Mutational analysis of a minibinder against a MarR family regulator

The target, a DNA-binding MarR family transcriptional regulator from Micrococcales, is modelled with the sequence: MADARGERLLQAVARLHRWATRHAELEVSPAQARLLALMGEVGPARVGDLAEADHCSQPTMTAQVQRLEARGWAEREPDPTDGRASLVRLTPAGSTVLRRARKARAAVVSPLLADLTPHEQQVIDEAVTILTRLVERDAKA

The starting design is a 66-residue minibinder: EPPPPGKFSLEIFINFLASWLERNGLRPDELDREADEAFFREWEEYRKLLNRIGIGNLAYEAAARQ

Folding the sequences together gives this model.
């Protein structure tokens, strides 16, 4: 039997994220914030791998990386396992921008959470812990 | 700092959901059972992709230290 809880959860998460993104004072576009988060998640990676993970063409990802490089937020380095290839990574400045984007979203959500009862805050804390655990499960090879 | 291979932040999941909705032309209130099932199938494949990229990164880091 299908459990409607999954639909309700995804809808709620998507609505909150959309709301927070619209109200946050981001320094970068939402697409750039997602790319920075991806790069932070995987570490140094080839442009082709980033393009696959971002669901875009390699020319599109190349252009996005170039824009980050122009701002000093990303840099390329030779791939030591294949000298013909390059890896792209966040610079310290890029990591700082990512942290600020995360704080900007949190800043618009935190007042809403402060208005909750202590019990409701505990429920939210437990839900965040459970959700984090669920999405952190290992992928089977 | 990136998490260990095979673990992913909740942020990555939320970003994937937002991107998936955009790619499929869906608003959040248009998620139904069929859409949810498709989303979770694609999320599982995405986790495998990110894990593969992370494994490659460990090989790069090991080579760079030599």
């Amino acid at each position: 039997m299908a459990d409607a809880r999954g639909e309700r959860l995804l809808q709620a998460v998507a609505r909150l994220h959309r709301w927070a993104t619209r109200h946050a004072e981001l320094e970068v576009s939402p697409a750039q914030a997602r790319l920075l988060a991806l790069m932070g998640e995987v570490g140094p990676a080839r442009v082709g791998d980033l393009a696959e993970a971002d669901h875009c063409s390699q020319p599109t990802m190349t252009a996005q990386v170039q824009r980050l490089e122009a701002r000093g937020w990303a840099e390329r380095e030779p791939d030591p396992t294949d000298g013909r290839a390059s890896l792209v990574r966040l610079t310290p400045a890029g990591s700082t921008v990512l942290r600020r984007a995360r704080k900007a979203r949190a800043a618009v959500v935190s007042p809403l959470l402060a208005d909750l009862t202590p019990h409701e805050q505990q429920v939210i804390d437990e839900a965040v812990t459970i959700l984090t655990r669920l999405v952190e499960r290992d992928a089977k090879a | 700092e990136p998490p260990p291979p095979g673990k992913f932040s909740l942020e990555i999941f939320i970003n994937f959901l937002a991107s998936w909705l955009e790619r499929n032309g869906l608003r959040p209130d248009e998620l139904d059972r069929e859409a949810d099932e498709a989303f979770f199938r694609e999320w599982e494949e995405y986790r495998k992709l990110l894990n593969r990229i992370g494994i490659g990164n460990l090989a790069y880091e090991a080579a760079a230290r030599q």

The site combines hydrophobic target residues, including L10, V13, L131 and V135, with a more polar stretch from R34 to H55 and a loop around P80. The binder meets it with an N-terminal loop, two helices and the loop between them. All structures and all changes in binding are predicted computationally, and none is confirmed by measurement. Each mutant is made from and compared with the reference, the best design up to that point, and its mutations are carried forward only if it becomes the new reference.

K48M, in the binder's second helix, is predicted to destabilize the complex severely. K48 has no persistent contact with the target, and the mutant cannot be placed reliably, so the contacts do not explain the result. Exchanging a charged side chain for a hydrophobic one may disturb the binder itself.

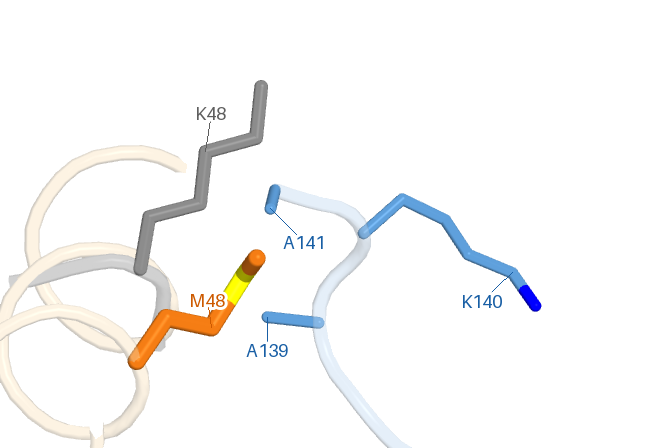
K48M laid onto the reference pose, with the old side chain in gray, the new one in orange and target A139, K140 and A141 in blue. These views use one predicted model apiece and draw its polar contacts as dashes; the text follows the consensus of the predictions, so the two can differ.

R23T, in the first helix, comes out behind in the prediction. The arginine rests against target H55, whereas threonine finds no lasting partner. It is probably too short to reach the histidine ring, and its branched side chain is also less suited to a helix.

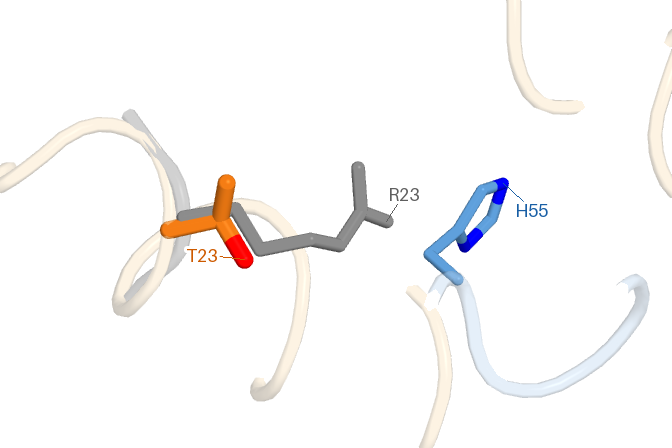
R23T beside target H55.

D32S, in the loop between the helices, is predicted to be tolerated. Aspartate and serine both only graze target E7, which may be why the charge matters little. Binder P3 loses its contact with target E41, and binder L31 its backbone hydrogen bond to target Q11, without evident cost.

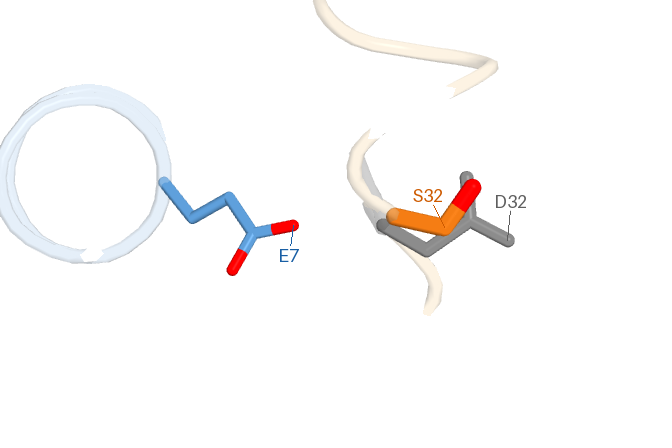
D32S beside target E7.

R47Q, in the second helix, leaves predicted affinity about the same. Arginine hydrogen-bonds to the backbone of target R137 and D138 but brings its positive charge close to that of R137. Glutamine simply lies against R137, and binder I12 parts from target A37. Relief of the repulsion may offset the lost interactions.

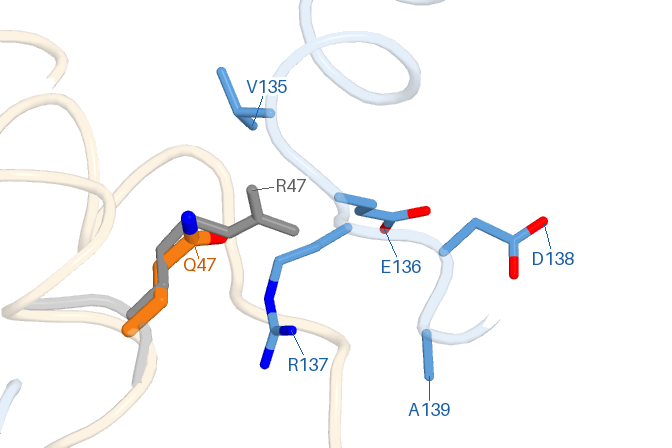
R47Q with target residues V135 to A139.

A63Y, near the end of the second helix, is neutral in the prediction. Alanine sits against target P80, while the much larger tyrosine settles on no target residue. The salt bridge from binder E22 to target R34 also disappears, suggesting that neither contact is essential.

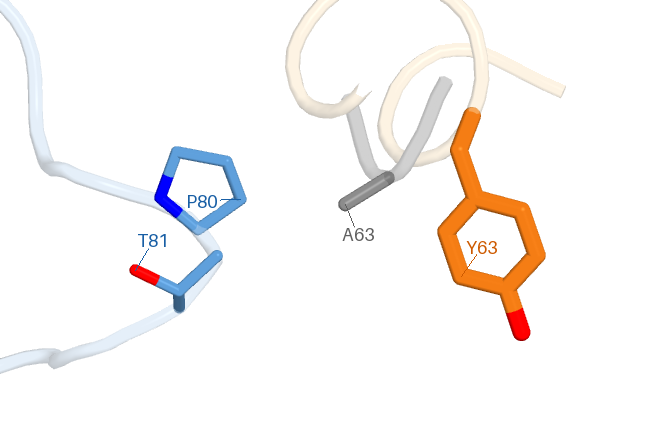
A63Y with target P80 and T81.

F16S, in the first helix, brings a large predicted loss. The phenylalanine lies against target H55, and with serine no dependable binding arrangement emerges. A small polar group cannot replace the broad face of an aromatic ring, which plausibly helps to seat this helix on the target.

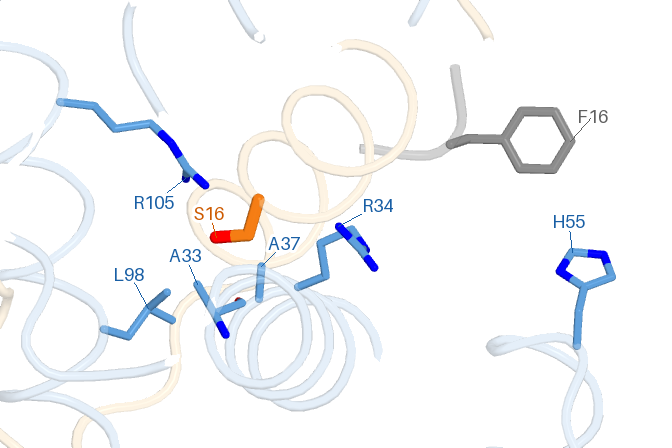
F16S laid onto the reference pose, with target residues including R34, A37 and H55.

The double mutant P3H and N57R is predicted to stabilize the complex and becomes the reference. In the N-terminal loop, H3 keeps the contact that proline makes with target E41 and adds a backbone-to-backbone hydrogen bond, perhaps because histidine has the amide hydrogen that proline lacks. In the second helix, R57 hydrogen-bonds to the backbone of target V42, where asparagine bonds to that of P44, and lies along target G43 and P44. Binder P2 also reaches target G43, and binder I12 shifts from target A37 to L38. Both mutations thus engage one short target segment, and their contributions cannot be separated.

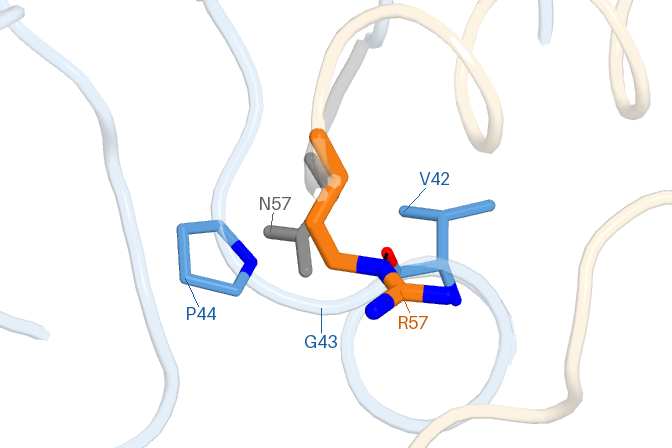
N57R with target V42, G43 and P44.

With G56K, in the second helix, predicted affinity increases, and the mutation joins the reference. Glycine offers the target no contact, whereas lysine extends to target D49, lies against it and forms a salt bridge. The new charge pair is the likeliest cause, although replacing glycine may also steady the helix.

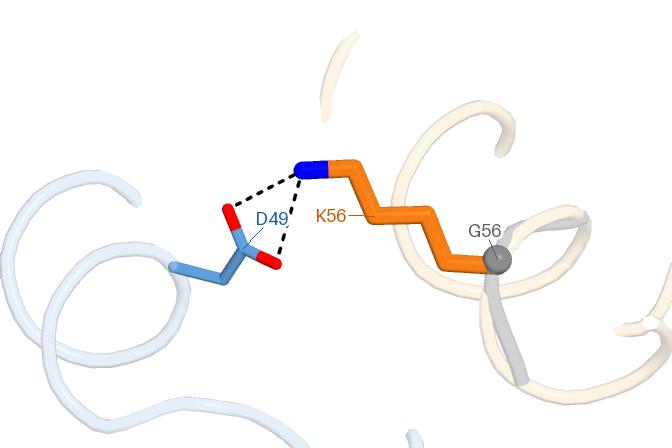
G56K beside target D49.

F8P, in the N-terminal loop, is predicted to be advantageous and is carried forward. By this stage the phenylalanine only brushes target E41 and V135 to R137, while proline fits against V135. Binder W43 also gains contact with that valine as binder L10 loses it. The compact proline ring may suit this hydrophobic spot better, and may hold the loop in a favorable shape.

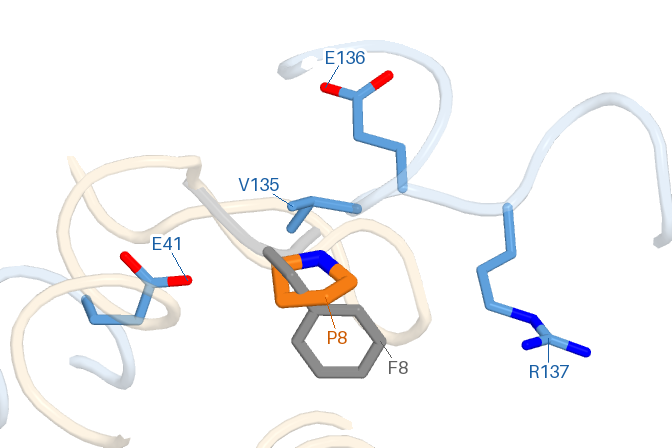
F8P with target E41, V135, E136 and R137.

N15Y and A64R together produce no clear predicted change and are not retained. In the first helix, asparagine touches target R34, while tyrosine also covers target H17, A33 and A37 and hydrogen-bonds to R105. In the second, arginine trades alanine's contact with target P80 for a salt bridge to E77 and a hydrogen bond to the backbone of P78. The contacts alone do not explain why this richer interface brings no benefit.

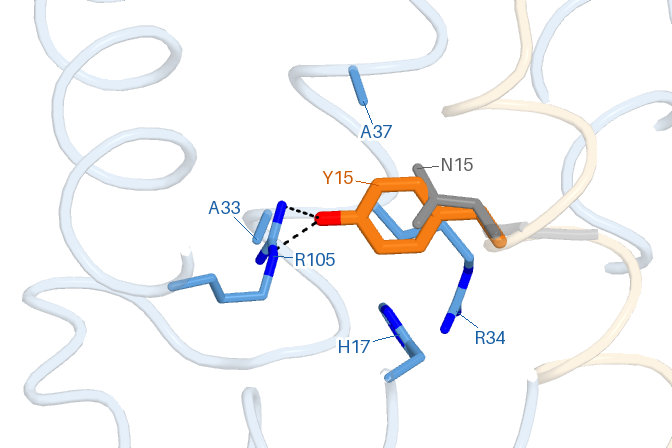
N15Y with target H17, A33, R34, A37 and R105.

The pair E22K and I53V is predicted to be tolerated. Reversing the charge at binder position 22 removes the salt bridge to target R34, again suggesting that it is dispensable. In the second helix, valine meets target V42 and D49 as isoleucine does, in keeping with a conservative hydrophobic exchange.

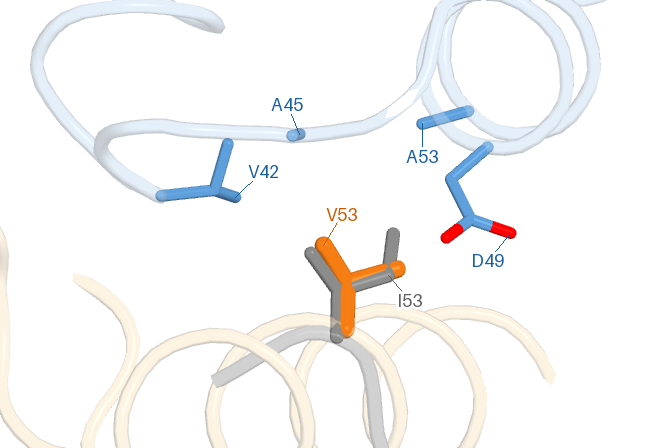
I53V with target V42, A45, D49 and A53.

L21N, in the first helix, is predicted to be damaging. Both side chains have only marginal contact with target A14, so the effect is probably indirect. Binder D36 loses its hydrogen bond to the backbone of target E7 and its contact with target L10, which binder L17 now touches, and binder K7 leaves target E136. Leucine may support the binder's own fold in a way that polar asparagine, a poor helix former, cannot.

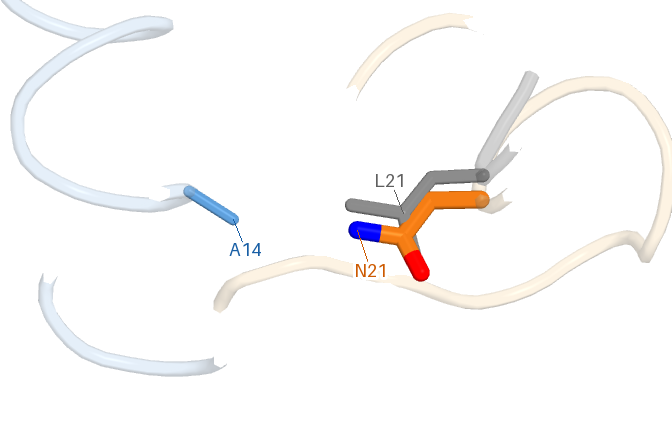
L21N beside target A14.

Predicted affinity decreases sharply with R57D. Aspartate scarcely reaches target V42, G43 and P44, and the hydrogen bond to the V42 backbone is gone. The N-terminal loop loosens too, with binder P2 leaving target V42 and G43 and binder H3 losing its backbone bond to target E41. A short carboxylate cannot donate a hydrogen bond to a backbone carbonyl, and it may be repelled by acidic target residues such as E41 and D49.

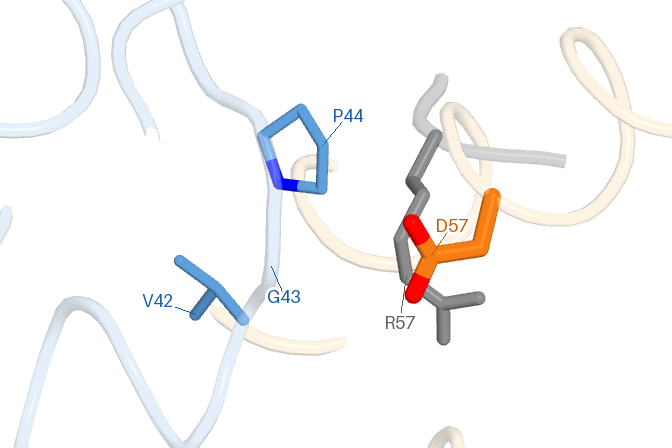
R57D with target V42, G43 and P44.

P2F combined with R47W comes out far behind in the prediction. Phenylalanine fails to keep proline's hold on target V42 and G43. Tryptophan removes the like-charge approach to target R137 but only skims A139. The backbone bond from binder H3 to target E41 is lost, as are the contacts of binder L10 and I12 with target L131 and L38, respectively. The pattern suggests a dislodged N-terminal segment, though either bulky residue could be responsible.

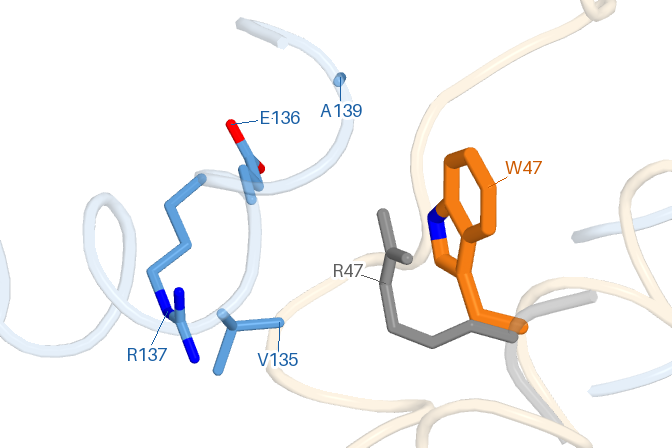
R47W with target V135, E136, R137 and A139.

R27H, in the connecting loop, draws level with the reference in the prediction. Neither residue does more than graze target R18, consistent with a peripheral position. A salt bridge appears between binder D29 and target R15, and binder L17 reaches target L10, with no net benefit.

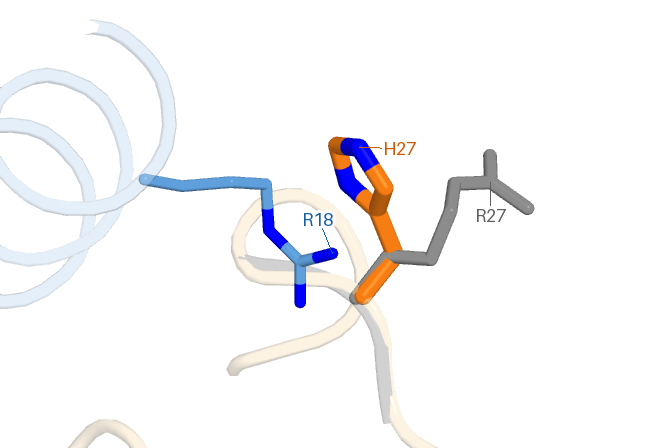
R27H beside target R18.

R47K yields neither a predicted gain nor a predicted loss. Where arginine sits near the like charge of target R137, lysine hydrogen-bonds to that residue's backbone. Target V135 meanwhile exchanges binder P8 and W43 for binder L10. Together with R47Q, this suggests that the position accepts several long polar side chains.

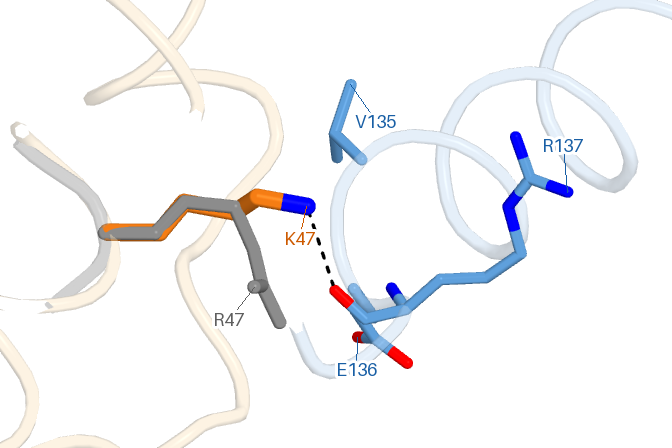
R47K with target V135, E136 and R137.

F13G, in the first helix, is predicted to be tolerated, and the reference stands. The ring's contacts with target L10 and V135 vanish, a change that would ordinarily be costly. Binder L17 gains contact with target L10 and may partly compensate, but the contacts do not fully account for the result.

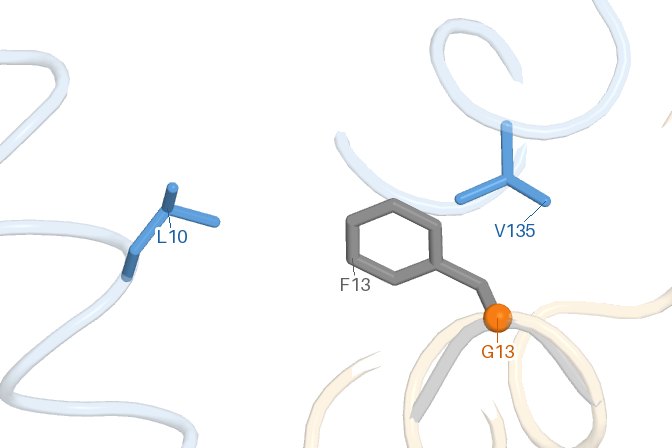
F13G with target L10 and V135.

The best design overall carries P3H, F8P, G56K and N57R. It comes out far ahead of the starting design in the prediction, and its interface is modelled with confidence.

Its sequence is: EPHPPGKPSLEIFINFLASWLERNGLRPDELDREADEAFFREWEEYRKLLNRIGIKRLAYEAAARQ

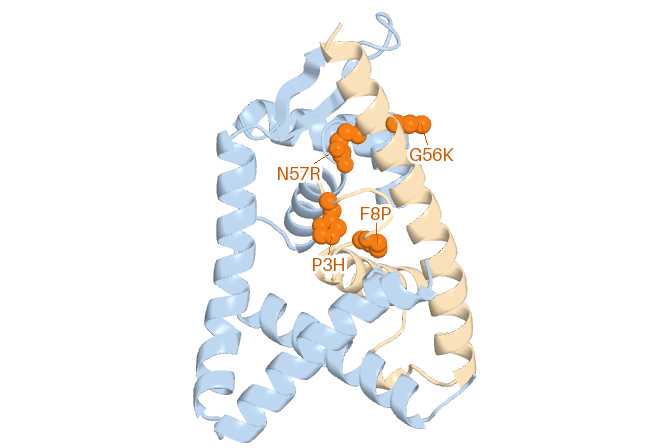
The final complex, with the target in pale blue, the binder in pale orange and the side chains that differ from the start as orange spheres.

The predictions favor a binder that holds target E41 to P44 with both its N-terminal loop and its second helix. On the binder, this means P2 and H3 lying along that segment, combined with a long hydrogen-bond donor such as arginine at position 57. They also favor lysine at binder position 56, paired with target D49, and a compact proline at position 8, against target V135. Target H55 appears best served by an aromatic ring at binder position 16 and a long side chain at 23. Binder L21 and K48 are worth keeping despite having little direct contact.

The changes to avoid in the binder are an acidic residue at 57, small polar residues at 16, 21 or 23, methionine at 48, and bulky aromatics at 2 and 47 together. Binder positions 13, 27, 32 and 63 tolerate the mutations tried, as does 47 when it stays long and polar. Extra contacts from positions 15 and 64, introduced together, do not raise predicted affinity, so a larger interface is not in itself a better one against this target.